# Designing a nanobody against a bacterial DUF2442 domain-containing protein

The starting design was a 113-residue nanobody that met its target, a bacterial DUF2442 domain-containing protein, mainly through its three CDR loops. All structures and binding changes described here came from computation, not experiment.

Target sequence: MLSINSAKYADKYNLQLTFNNGREGMVNLEDIVLKDKRKIFLKLKDISNFKNFKVDHSTVVWFNELDLAPEYLFYLAFKEDKNLQGQFKKWGYIA

Starting nanobody: QVQLQESGGGLVQPGGSLRLSCAASGTISGFLPMGWYRQAPGKERELVASILSGAGISYAESVEGRFTISRDNVKNTLYLQMNSLKPEDTAMYYCRDLTTGSWGQGTQVTVSS

In silico complex, binder last:
């Protein structure tokens, strides 16, 4: 089962993640932060709130309330990897 | 976490149509990836359709041409229009928030002559 081992703030709305399968990758969360109109995501537009995350229950969590699916984070980190496209299609992240 | 509730399932004859709805407790953004899954008895839950940020849409091969996924951001609702239904489409149908991994409770679709 895919999970997040560690997360570090990089810049803007980017996090550097290490996954339990040994892969490391940068995720850009700008689209969800700037385009999602749900109240909890609107709080993340403030960079100080975005930086205030933790790894909890094997994923990235804000406010002890908002967590992201490890599969979604993995997709964002490796969406250009040609060997993973079949998996991303299976997970529903690509057409 | 987004809370999801499916509705619109029921009993229908082969060739019939149903429209499933998934109500979310928060605003569904047009950029939020969402999906419909189904699970027949004794089988794994499988992706049926997804709608992605940037307007990408994907369908399982078995439903392409018959099912249409859409969303209404005003009503905060994801839809699955199911046409030309077959007995093989009989399953519990779930919507899923692909960003958080949250599932709905499911709505039963039964296609029987």
């Amino acid at each position: 089962m895919l999970s997040i081992n560690s997360a570090k703030y990089a810049d803007k709305y980017n996090l550097q993640l290490t996954f339990n399968n040994g892969r490391e990758g940068m995720v850009n969360l700008e689209d969800i932060v700037l385009k999602d109109k749900r109240k909890i995501f609107l709080k993340l537009k403030d960079i100080s709130n975005f930086k205030n995350f933790k790894v909890d229950h094997s994923t990235v969590v804000w406010f002890n309330e908002l967590d992201l699916a490890p599969e979604y984070l993995f997709y964002l980190a490796f969406k250009e990897d040609k060997n993973l496209q079949g998996q991303f299609k299976k997970w529903g992240y690509i057409a | 976490q987004v809370q999801l509730q499916e509705s619109g399932g029921g009993l229908v004859q082969p060739g019939g149509s149903l429209r499933l709805s998934c109500a979310a407790s928060g605003t569904i953004s047009g950029f939020l990836p969402m999906g419909w899954y189904r699970q027949a008895p004794g089988k794994e839950r499988e992706l049926v359709a997804s709608i992605l940020s940037g307007a990408g849409i994907s369908y399982a091969e078995s439903v392409e041409g018959r099912f249409t996924i859409s969303r209404d951001n005003v009503k905060n609702t994801l839809y699955l229009q199911m046409n030309s239904l077959k007995p093989e489409d009989t399953a519990m149908y779930y919507c899923r928030d692909l960003t958080t991994g949250s599932w709905g409770q499911g709505t039963q679709v039964t296609v029987s002559s």

Numbering runs sequentially along each chain and follows no antibody scheme. CDR1 lay against the target's Lys35 and Arg38, and CDR2 against its C-terminal tail, Gly92 to Ala95. In CDR3, Asp97 formed a salt bridge with target Arg38, Leu98 held target Tyr93, and Thr99 sat against target Ile32 and Tyr72.

Each step altered a binder residue in the parent sequence, the best design up to that point, and was compared with that parent.

## Step 1: Ser50His

Ser50His ranked worse. The CDR2 serine had rested on target Gly92 and hydrogen-bonded to its backbone, whereas histidine gave no reliable pose. A ring may be too bulky for so close an approach to the main chain.

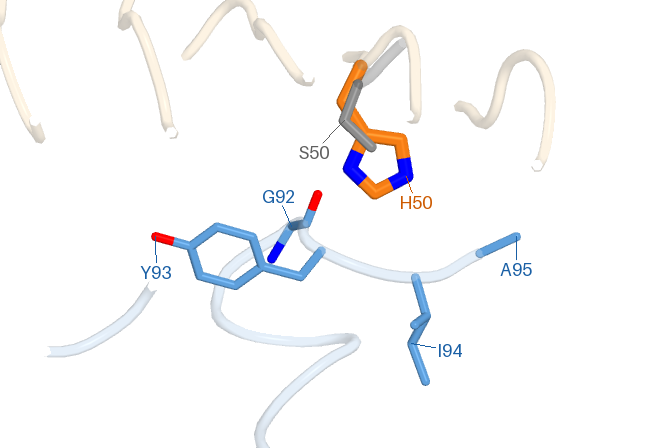
Ser50His beside target Gly92 to Ala95, with the old side chain gray, the new one orange and target residues blue. The close-ups each come from a single predicted structure, whose polar contacts are dashed; the discussion ignores those that don't recur across predictions.

## Step 2: Phe31Tyr

Phe31Tyr left the ranking essentially unchanged. In CDR1, tyrosine kept phenylalanine's contact with target Lys35, reached target Asp31 and Ile32, and hydrogen-bonded to the latter's backbone. Binder Thr27 also met target Lys37. The extra contacts brought no predicted benefit, so phenylalanine stayed.

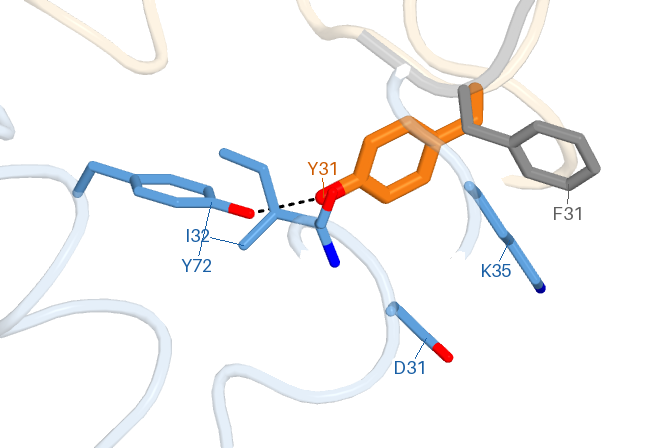
Phe31Tyr with target Asp31, Ile32, Lys35 and Tyr72.

## Step 3: Leu52Phe

Leu52Phe came out level in the prediction and was not kept. The CDR2 leucine lay against target Tyr93 and Ile94, and phenylalanine extended this to Ala95. Either hydrophobic side chain seemed sufficient to cover the tail.

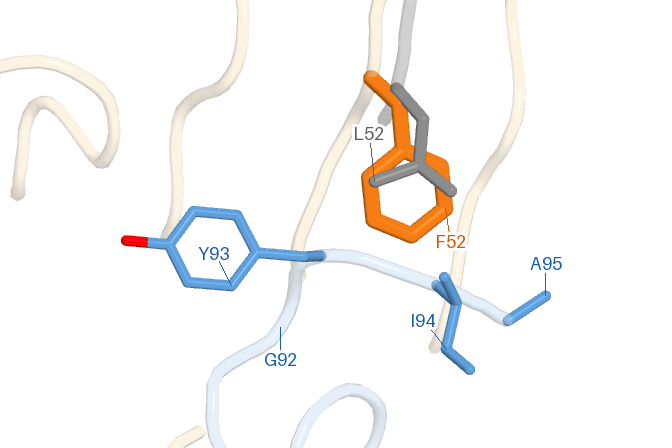
Leu52Phe alongside target Gly92 to Ala95.

## Step 4: Ser29Arg

Ser29Arg was predicted to impair binding. The CDR1 serine had hydrogen-bonded to the backbone of target Lys35. Arginine gave up that bond and brought a positive charge close to target Lys37, where repulsion probably added to the cost.

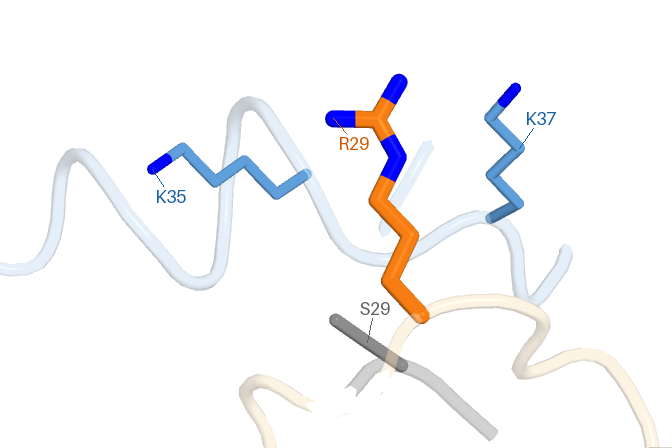
Ser29Arg near target Lys35 and Lys37, with the old binder superimposed on the new pose.

## Step 5: Phe31Leu

Phe31Leu made no appreciable difference to the ranking, and the parent stood. Leucine leaned on target Lys35 as phenylalanine had, suggesting that this contact did not require an aromatic ring.

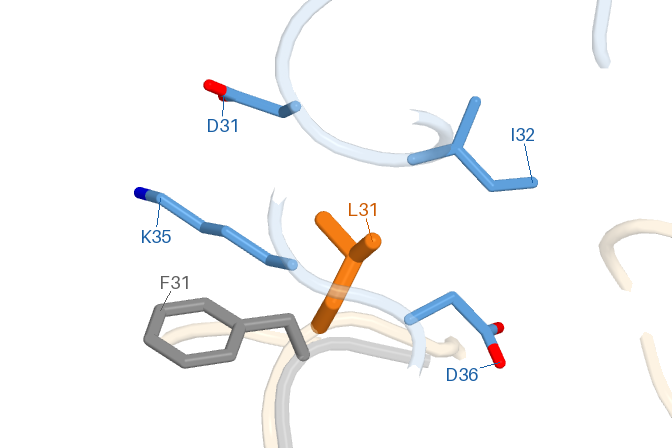
Phe31Leu with target Asp31, Ile32, Lys35 and Asp36.

## Step 6: Leu32Tyr

Leu32Tyr improved the modelled interface and entered the parent sequence. Both side chains at this CDR1 position lay against target Arg38, but an aromatic face can engage arginine's flat, charged end in a cation–π interaction, a plausible source of the gain. Neighbouring binder Pro33 also came into contact with target Tyr93.

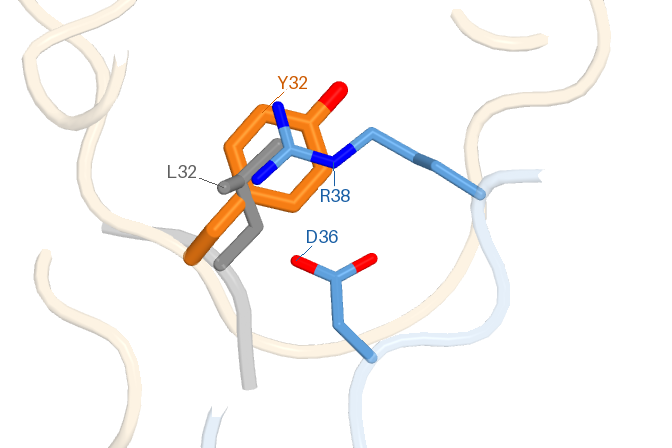
Leu32Tyr next to target Asp36 and Arg38.

## Step 7: Gly101Asp

Gly101Asp came out behind in the prediction. Both residues at this CDR3 position only grazed target Ala69, so the contacts offered no explanation. The loop may have needed glycine's backbone freedom.

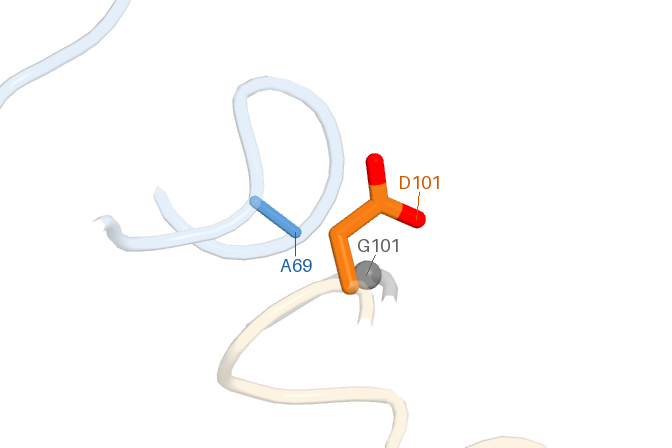
Gly101Asp near target Ala69.

## Step 8: Leu98Phe

With Leu98Phe, the modelled interface deteriorated sharply. Phenylalanine kept this CDR3 position's packing against target Gly92 and Tyr93, and its backbone hydrogen bond to Tyr93. Binder Thr99 gained contact with target Phe41, but binder Ser50 lost its bond to target Gly92. The larger ring may have disturbed the fit around the tail.

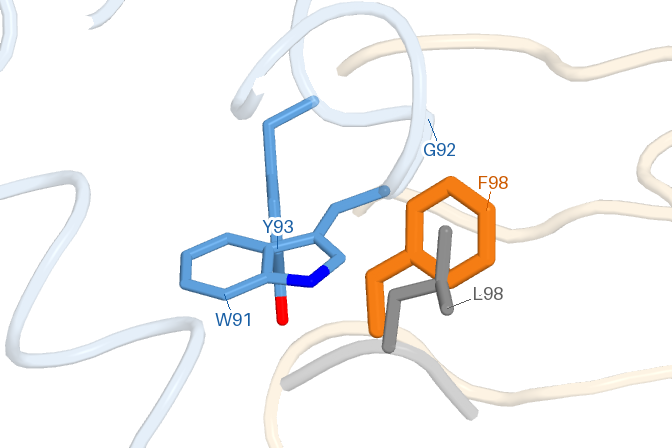
Leu98Phe against target Trp91, Gly92 and Tyr93.

## Step 9: Thr99Val

Thr99Val ranked higher and was carried forward alongside Tyr32. The CDR3 residue still nestled against target Ile32 and Tyr72, its backbone hydrogen-bonded to that of target Ala69. Valine has nearly threonine's shape, with a methyl in place of the hydroxyl, and probably suited these hydrophobic surroundings better.

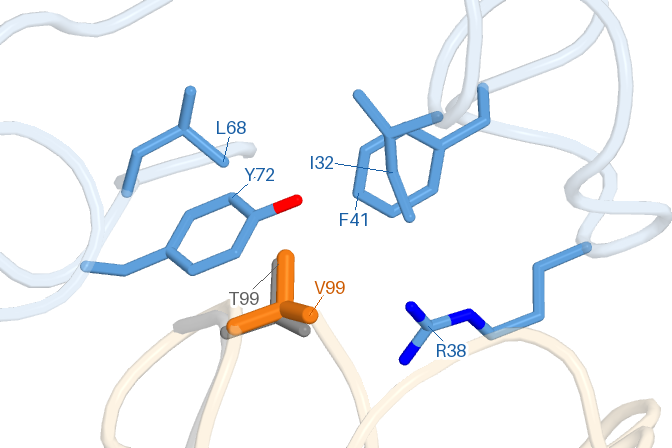
Thr99Val among target Ile32, Arg38, Phe41, Leu68 and Tyr72.

## Step 10: Val99Ala

Val99Ala ranked lower than the new parent. Alanine kept the backbone bond to target Ala69 and the contact with Tyr72, but no longer reached Ile32. Binder Thr100 also lost touch with target Phe41. The smaller side chain apparently left the pocket underfilled.

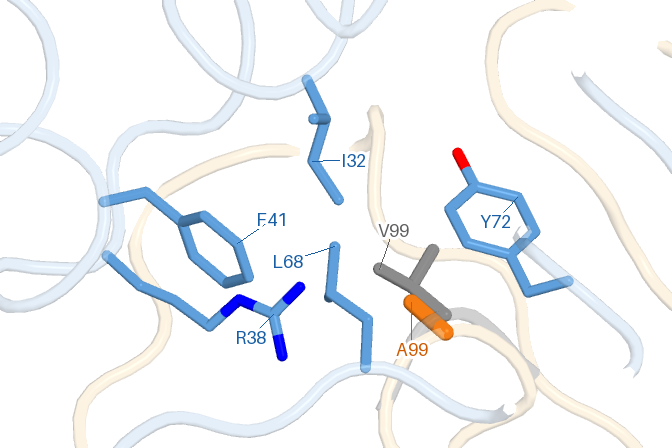
Val99Ala among target Ile32, Arg38, Phe41, Leu68 and Tyr72.

## Step 11: Leu98Phe

Leu98Phe, now made in the parent carrying Val99, again ranked worse, though less severely. Its contacts with target Gly92 and Tyr93 matched leucine's and did not account for the decline. Taken together, the two results suggested that the ring itself fitted poorly here.

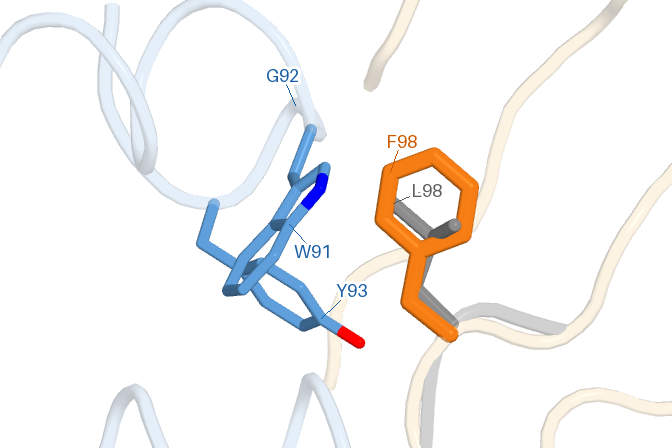
Leu98Phe against target Trp91, Gly92 and Tyr93.

## Step 12: Phe31Leu

Phe31Leu was neutral in the prediction for this parent too. Here phenylalanine lay against target Asp31 and Ile32, whereas leucine touched Lys35. The exchange of partners seemed to matter little, and phenylalanine was retained.

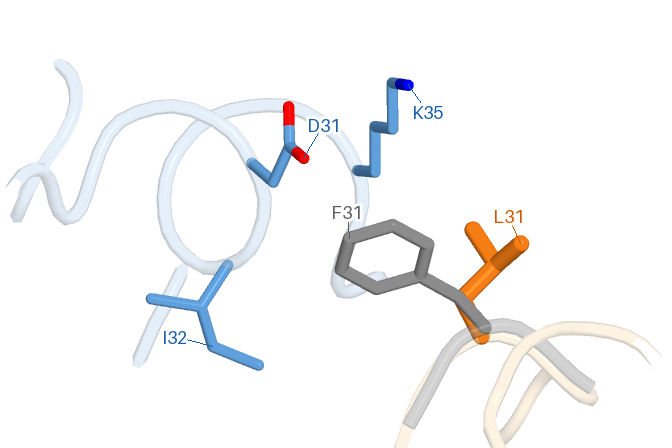
Phe31Leu with target Asp31, Ile32 and Lys35.

## Step 13: Ser58Asn

Ser58Asn was predicted to improve binding and joined the parent sequence. The CDR2 serine had simply rested on target Ala95. Asparagine kept that contact, added packing against target Lys89, and hydrogen-bonded to the backbones of Lys89 and Ile94. Its longer amide side chain probably helped secure the tail.

The binder's framework also became involved: Tyr37 hydrogen-bonded to the backbone of target Trp91, and Leu47 settled against target Gly92.

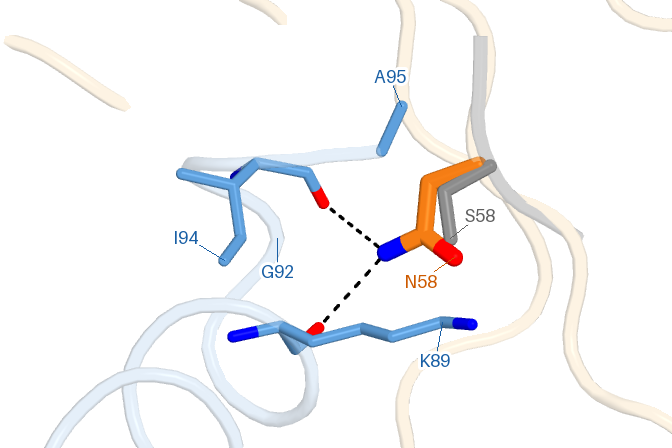
Ser58Asn with target Lys89, Gly92, Ile94 and Ala95.

## Step 14: Gly56Arg

Gly56Arg came out behind in the prediction. Neither residue at this CDR2 position made a lasting contact with the target, and a salt bridge appeared elsewhere, between binder Arg96 and target Glu71. The contacts left the decline unexplained, although losing glycine may have strained the loop.

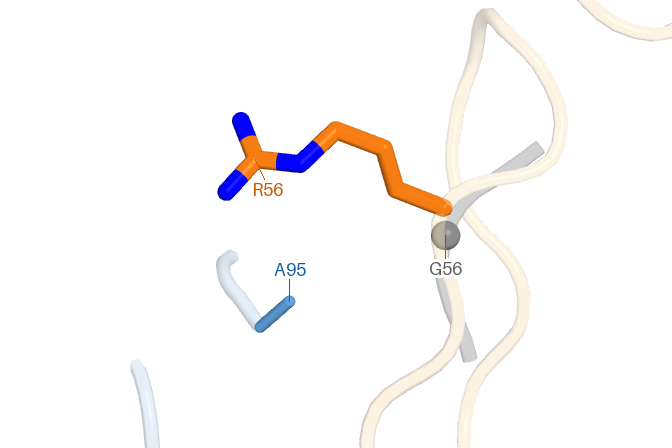
Gly56Arg with target Ala95.

## Step 15: Asn58Phe

The modelled interface deteriorated with Asn58Phe. The ring still touched target Lys89 but could not reproduce the amide's hydrogen bonds to Lys89 and Ile94. Contact with target Ala95 disappeared, as did that between binder Leu47 and target Gly92. The position appeared to reward hydrogen bonding over bulk.

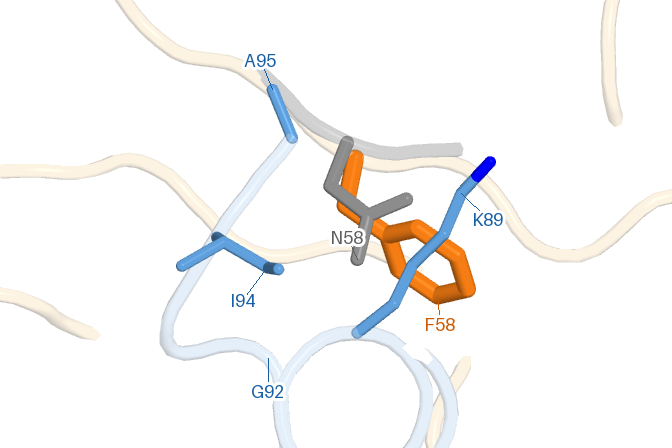
Asn58Phe with target Lys89, Gly92, Ile94 and Ala95.

## Step 16: Phe31Met

Phe31Met ranked about the same and was not adopted. Phenylalanine had touched target Lys35, while methionine found no consistent partner, and binder Leu52 slipped away from target Ala95. Like the other replacements at position 31, this suggested that the side chain contributed little.

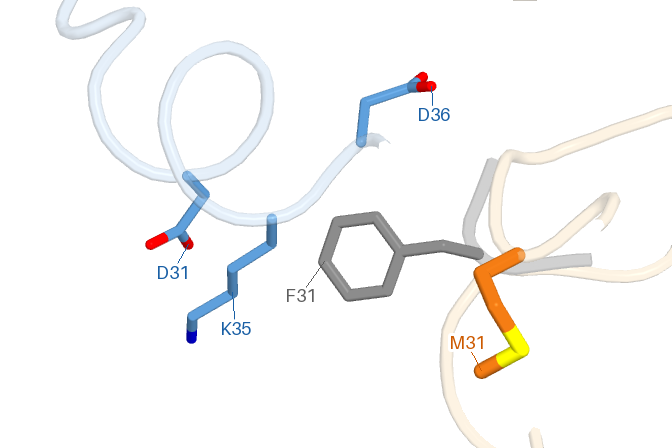
Phe31Met with target Asp31, Lys35 and Asp36.

## Step 17: Val99Phe

Val99Phe ranked far lower. In this parent, valine touched target Ile32, Phe41 and Tyr72. Phenylalanine lost Phe41 while keeping the others and the backbone bond to target Ala69, and a new salt bridge between binder Arg96 and target Glu71 did not compensate. The pocket that alanine seemed to underfill was probably too small for a ring.

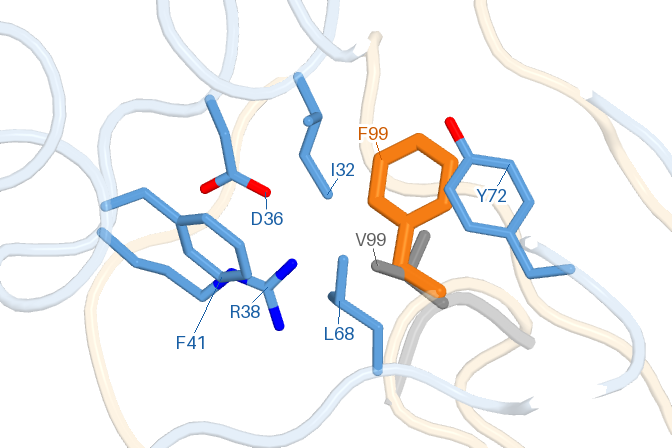
Val99Phe among target Ile32, Asp36, Arg38, Phe41, Leu68 and Tyr72.

## The final design

The best design, reached in step 13, carried Leu32Tyr/Ser58Asn/Thr99Val. It ranked far better than the start, and its interface was predicted with confidence.

Final nanobody: QVQLQESGGGLVQPGGSLRLSCAASGTISGFYPMGWYRQAPGKERELVASILSGAGINYAESVEGRFTISRDNVKNTLYLQMNSLKPEDTAMYYCRDLVTGSWGQGTQVTVSS

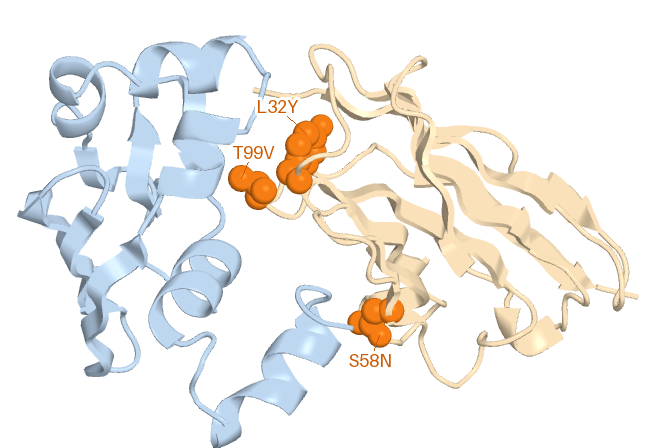
The final complex, with the target pale blue, the binder pale orange and the side chains that differ from the start as orange spheres.

## What the target wants from a binder

At the pocket formed by target Ile32, Phe41 and Tyr72, the predictions favored a compact hydrophobic side chain. Valine at binder position 99 outranked smaller, larger and more polar alternatives. Target Arg38 was best served by aromatic binder Tyr32, accompanied by a salt bridge from Asp97, which was never varied.

Along the target's C-terminal stretch, the predictions favored hydrogen bonds to the backbone from binder Ser50 and Asn58, with framework Tyr37 adding another. Close packing there came from binder Leu98 and from leucine or phenylalanine at position 52. Binder position 31 tolerated every aromatic or hydrophobic residue tried.

The predictions argued against rings at binder positions 50, 58, 98 and 99, a positive charge near target Lys37, and charged replacements for binder Gly56 and Gly101. Additional contacts alone did not reliably raise the ranking, and matching each site's size and polarity appeared to matter more.